Side-chain requirements of a nanobody designed against the sugar 3,4-ketoisomerase QdtA

A binder at this site faced a mixed chemical problem: covering exposed aliphatic and aromatic side chains while accommodating the many carboxylates and the arginine around them, all of which are costly to remove from water without a polar partner. The target was the sugar 3,4-ketoisomerase QdtA cupin domain-containing protein from an unclassified Nonlabens. No binding measurements were used here, and every structure and outcome was a computed prediction.

Target sequence: MIKPRLINGGIARDHRGSITFNNDLDLTAVKRMYCVHNENTDLRRGWQGHRIEQRWFTAIQGSFKVDLVHLDSFDVKMDYHSSFVLTGDISQTLWIPAGYVSCIKANTLENKLLIFADYKMGEIEDEYRFDLGHFNLF

Starting nanobody (VHH) sequence: EVKLVESGGGLVQPGGSLRLSCAASGSDVKLHYMGWYRQTPGKQRDLVADITSKGHALYGDSVKGRFTISRDNTKNTVYLQMNSLKPEDTAVYYCYGISKDKTRYWGQGTQVTVSS

Structure prediction before any mutation:
Amino acid sequence: MIKPRLINGGIARDHRGSITFNNDLDLTAVKRMYCVHNENTDLRRGWQGHRIEQRWFTAIQGSFKVDLVHLDSFDVKMDYHSSFVLTGDISQTLWIPAGYVSCIKANTLENKLLIFADYKMGEIEDEYRFDLGHFNLF
Amino acid sequence: EVKLVESGGGLVQPGGSLRLSCAASGSDVKLHYMGWYRQTPGKQRDLVADITSKGHALYGDSVKGRFTISRDNTKNTVYLQMNSLKPEDTAVYYCYGISKDKTRYWGQGTQVTVSS
Repeated sequence: MIKPRLINGGIARDHRGSITFNNDLDLTAVKRMYCVHNENTDLRRGWQGHRIEQRWFTAIQGSFKVDLVHLDSFDVKMDYHSSFVLTGDISQTLWIPAGYVSCIKANTLENKLLIFADYKMGEIEDEYRFDLGHFNLF
Repeated sequence: EVKLVESGGGLVQPGGSLRLSCAASGSDVKLHYMGWYRQTPGKQRDLVADITSKGHALYGDSVKGRFTISRDNTKNTVYLQMNSLKPEDTAVYYCYGISKDKTRYWGQGTQVTVSS
């Protein structure tokens, strides 16, 4: 089972402001980009994910909690669930391999989560969606 | 070339049962996942269930507890036992498979109609 991981970058500052960068992030496979904003900190978006498509999550404003569940897991007590906190204060991107569903919750009222994916919208039928209570985690 | 052939669809009364079958044929194909999506007119396909070659089943929320997916790896066949059928289950049911190289294969679909 391939596990998600954080890819860390950096921030350069001078008198003009800052440049946030991630030179270790490989974008060769990316075909789609979109940005998520949650209206409040109680809202969860999920469960949603893919068996074939992979995704990259970067908080560019505020902070997010991202919960991930691997679709081939049958036991809630196994290491099938991962949780990450992403913040726009640092340069980091969460790589999500194929086979995971995600649940996204903002920790801050001002928030934007940038998402890349390796398939164009509609290119394949690969969406897996479940109610928030499906895995008994919330 | 992988070919998926569905059977077992039809007309059934509410509360009834149906069993769908889908056989995969093709030289040297090994499907890591086999399963079913369904589609009502004007809507996207929704996950019904799928199952790994090791027998790990995943169910959509609307069918959990009523449908049972199973698989015979020696016949490359997936089965969907559909119990306690409701009018909302009326749809075209599409068999699918996913190979280890992440290629997705679709069947032609079989109509299931739940009506009095």

Residues were numbered sequentially along each chain, not by an antibody scheme. In the starting model, binder Y33 and D50 engaged target R51, binder L47 and L58 covered target Y128 and F130, and binder R45 and R104 formed salt bridges with target E125 and D126, respectively. Each candidate carried one edit to the binder and was compared with the reference, meaning the best design up to that point.

1. The edit T52S, in CDR2, was predicted to be advantageous. The threonine had only grazed target D72, and the serine kept no consistent contact with the target, but binder H56 now rested against D72. Removing a methyl group may have let the loop settle closer to the target, which would make the benefit indirect. This candidate became the reference.

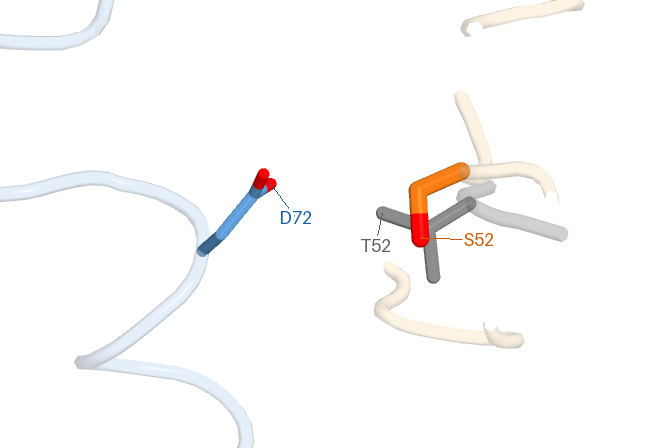
Binder edit T52S near target D72, with the old side chain in gray, the new one in orange and the target in blue. The close-ups each come from a single predicted structure, whose polar contacts are dashed; some don't hold up in repeat predictions, and the text doesn't count them.

2. A57V, also in CDR2, was predicted to be advantageous and was carried forward. Alanine and valine made the same backbone hydrogen bond to target D75, so the contacts did not explain the gain. One possibility was that the larger side chain steadied or sheltered this stretch of backbone.

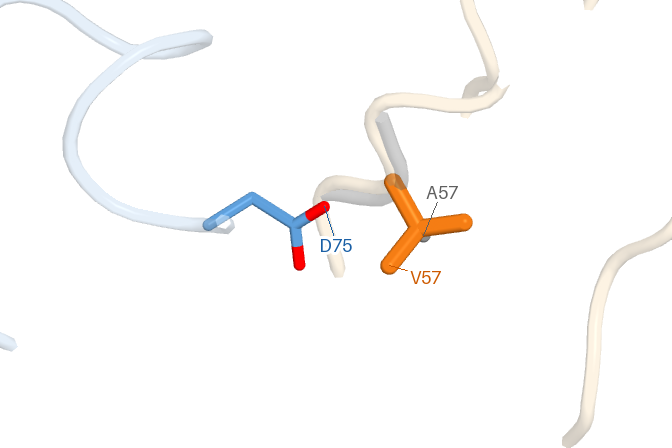
Binder edit A57V beside target D75.

3. V57K was predicted to be tolerated, with no appreciable change. Lysine preserved the backbone hydrogen bond to target D75, but its positive charge formed no salt bridge with that carboxylate. The reference retained valine.

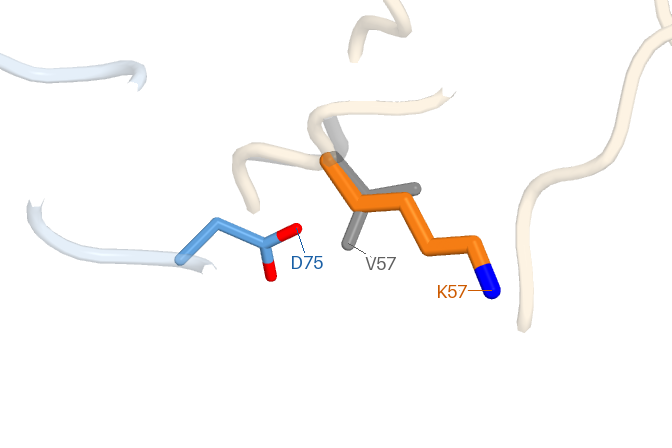
Binder edit V57K beside target D75.

4. Arginine at the same position, V57R, was also predicted to be tolerated, leaving the candidate about level with the reference. The hydrogen bond from the backbone to target D75 again persisted without an added ion pair. Placing a basic residue near an acidic one was apparently not enough for a gain, and valine stayed.

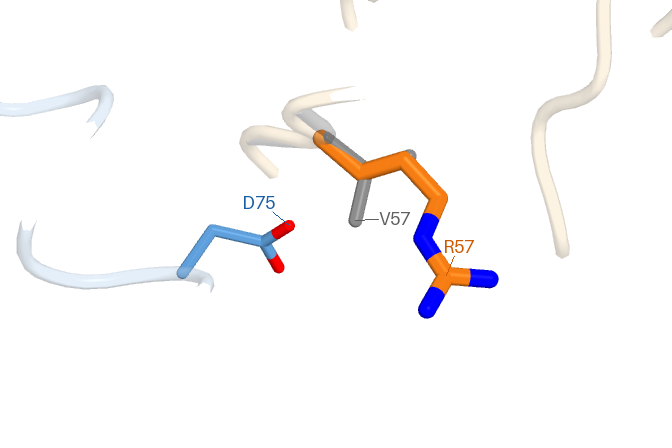
Binder edit V57R beside target D75.

5. In CDR1, Y33F was predicted to be severely damaging. The tyrosine had lain against target R51 and D72 and hydrogen-bonded to them, whereas phenylalanine kept only the packing against R51. Because the residues differ by just a hydroxyl, that group probably anchored the ring between these oppositely charged target side chains. The edit was discarded.

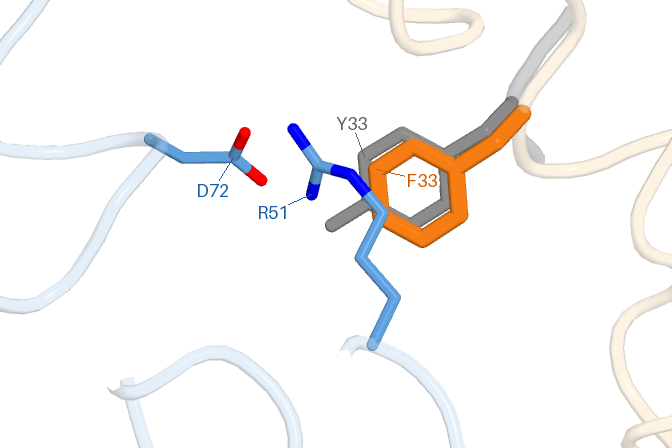
Binder edit Y33F with target R51 and D72.

6. The CDR2 edit H56N was predicted to be damaging and was not kept. In the reference, histidine touched target D72 and V76. Asparagine reached only D72, and binder D50 also lost its packing against target R51. The small amide likely covered this helical part of the target less well than the imidazole ring.

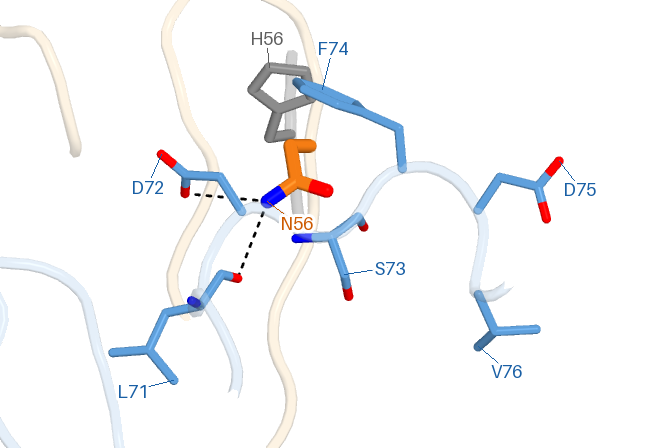
Binder edit H56N with the target segment from L71 to V76, including D72.

7. R104Y, in CDR3, was predicted to be advantageous. Arginine had formed a salt bridge with target D126, leaned on target E125, and hydrogen-bonded to the E125 backbone and to target Y128. Tyrosine gave up the salt bridge and the E125 contacts, but packed against target I52 and D126 and hydrogen-bonded to D126 and Y128. Elsewhere, binder D50 lost its hydrogen bond to target Y128, and binder I98 no longer met target I52. A ring that covered nonpolar surface while still offering a polar tip seemed to suit this spot better than a charge did. The candidate became the reference, now carrying S52, V57 and Y104.

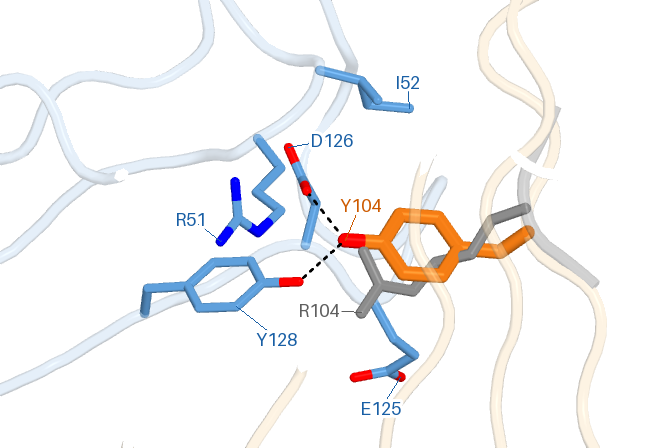
Binder edit R104Y with target R51, I52, E125, D126 and Y128.

8. The reversion V57A was predicted to be damaging. In the current reference, valine packed against target D75 in addition to making the backbone hydrogen bond. Alanine kept only the hydrogen bond, and new packing between binder D61 and target H134 did not compensate. This suggested that a side chain larger than a methyl group was useful here, and V57 was retained.

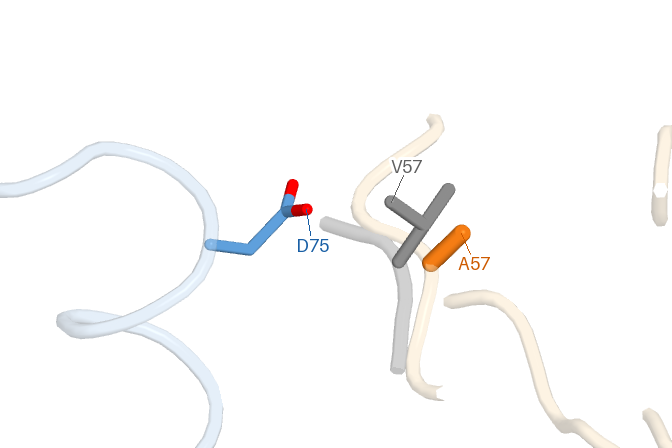
Binder edit V57A beside target D75.

9. For K102H, in CDR3, the prediction was a tolerated edit with essentially no net effect. Histidine lay against target I52 as lysine had, although binder R45 lost its packing on target E125. A full positive charge therefore appeared unnecessary at binder position 102. The reference was unchanged.

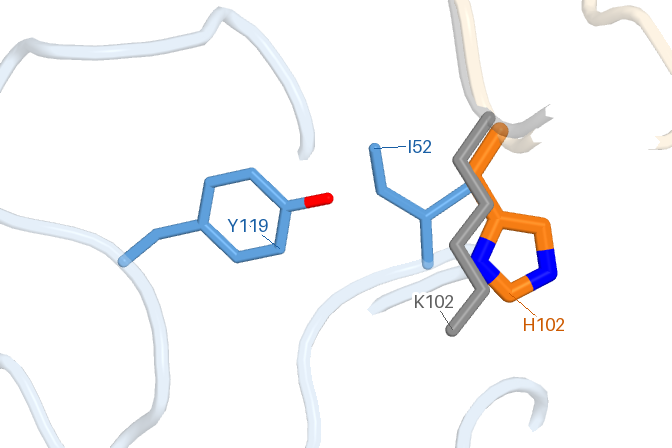
Binder edit K102H with target I52 and Y119.

10. Y104H was predicted to be highly damaging. Histidine still touched target I52 and hydrogen-bonded to the backbone of target E125, but it lost the tyrosine's contacts with target D126 and Y128. The salt bridge from binder R45 to target E125 also disappeared. Binder D50 regained its hydrogen bond to target Y128, and binder I98 its contact with target I52, without rescuing the candidate. The smaller, more polar ring probably filled the site poorly and may have disturbed the neighboring ion pair. Tyrosine was kept.

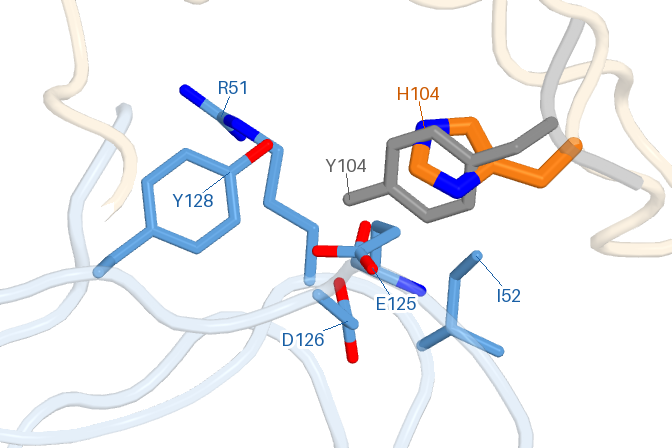
Binder edit Y104H with target R51, I52, E125, D126 and Y128.

11. Introducing phenylalanine through K102F was predicted to be severely damaging. Lysine had rested on target I52, but the edited nanobody could not be placed reliably on the target, so no new contacts could be read. Since histidine had been tolerated, loss of charge alone was an unlikely cause, and the larger, wholly nonpolar ring may have fitted badly. The reference kept K102.

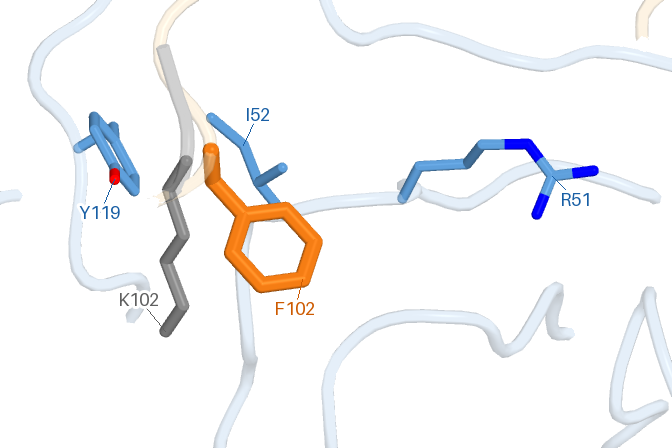
Binder edit K102F, overlaid on the reference pose, with target R51, I52 and Y119.

12. Y104M was predicted to be tolerated, performing about as well as the reference. Methionine made none of the tyrosine's hydrogen bonds and instead lay along target I52, I124 and E125. The hydrogen bond between binder D50 and target Y128 returned, as did the contact between binder I98 and target I52. Binder R45 lost its packing on target E125 but kept the salt bridge. Taken with the results for arginine and histidine, this suggested that a sizeable, largely nonpolar side chain mattered more here than any particular hydrogen bond. With no clear gain, Y104 remained.

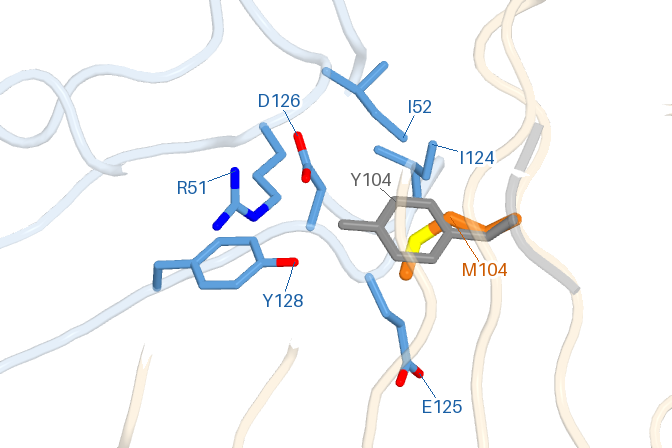
Binder edit Y104M with target R51, I52, I124, E125, D126 and Y128.

13. V57D was predicted to be damaging and was set aside. The valine's packing and backbone hydrogen bond to target D75 were lost, and the new carboxylate sat close to that of D75. Repulsion between like charges was the probable cause, consistent with the tolerance of lysine and arginine at this position.

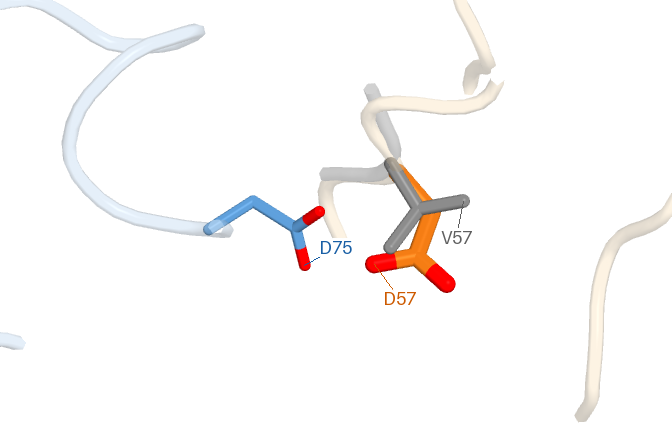
Binder edit V57D beside target D75.

14. In CDR2, D50Y was predicted to be strongly damaging. The aspartate had formed a salt bridge with target R51, and with tyrosine in its place no trustworthy arrangement of the complex emerged. The lost charge, the added bulk or both could have been responsible. The edit was not adopted.

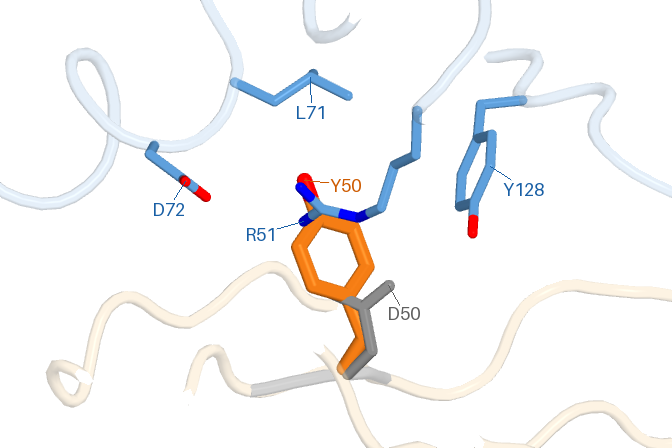
Binder edit D50Y, overlaid on the reference pose, with target R51, L71, D72 and Y128.

15. D50Q was likewise predicted to be severely damaging, and the position of the nanobody on the target was again uncertain. Glutamine is much smaller than tyrosine and can form hydrogen bonds, but it cannot reproduce the ion pair with target R51. The failure of these dissimilar neutral residues pointed to a need for the negative charge, although both are also longer than aspartate, so size could not be excluded. D50 was retained.

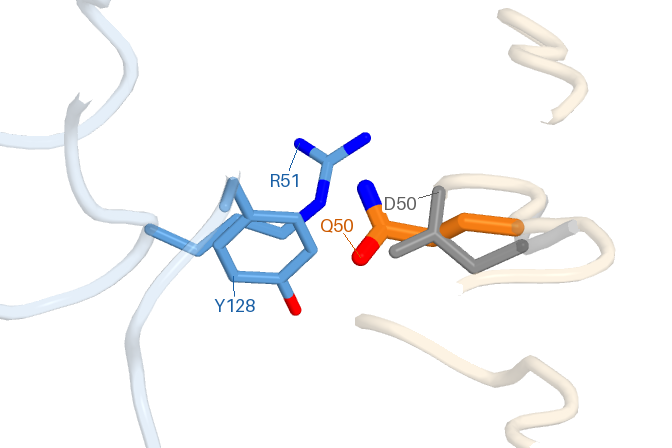
Binder edit D50Q, overlaid on the reference pose, with target R51 and Y128.

The best design overall was candidate 7, which combined T52S, A57V and R104Y. Together these edits were predicted to be highly advantageous relative to the starting nanobody, and the interface was modelled with confidence.

Final nanobody sequence: EVKLVESGGGLVQPGGSLRLSCAASGSDVKLHYMGWYRQTPGKQRDLVADISSKGHVLYGDSVKGRFTISRDNTKNTVYLQMNSLKPEDTAVYYCYGISKDKTYYWGQGTQVTVSS

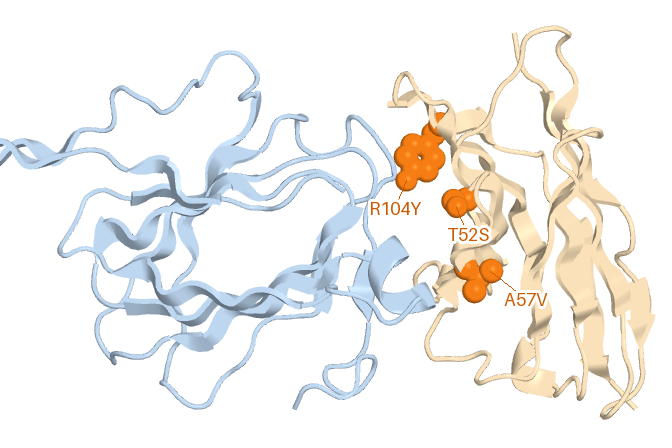
The whole final complex, with the target in pale blue, the binder in pale orange and the side chains that differ from the start as orange spheres.

The predictions favored a binder that met target R51 with specific polar partners: a short carboxylate at binder position 50 for the salt bridge, and a tyrosine at position 33 whose hydroxyl also reached target D72. At binder position 104 they favored a sizeable, largely nonpolar side chain against target I52 and the adjacent acidic loop, with tyrosine and methionine serving about equally. Along CDR2, they preferred serine to threonine at 52, histidine to asparagine at 56, and valine, lysine or arginine at 57, beside target D75. Either lysine or histidine suited binder position 102.

The final model also had binder L47 and L58 over target Y128 and F130, binder R45 and W106 against target E125, and binder I98 against target R51. Binder Y37, D61 and Y96 added hydrogen bonds. None of these positions was edited, so their preferences remained untested. The predictions argued most strongly against replacing binder D50 with a larger neutral residue, removing the hydroxyl of binder Y33, or placing phenylalanine at 102 or histidine at 104. Less severely, they disfavored asparagine at binder position 56 and either alanine or aspartate at 57.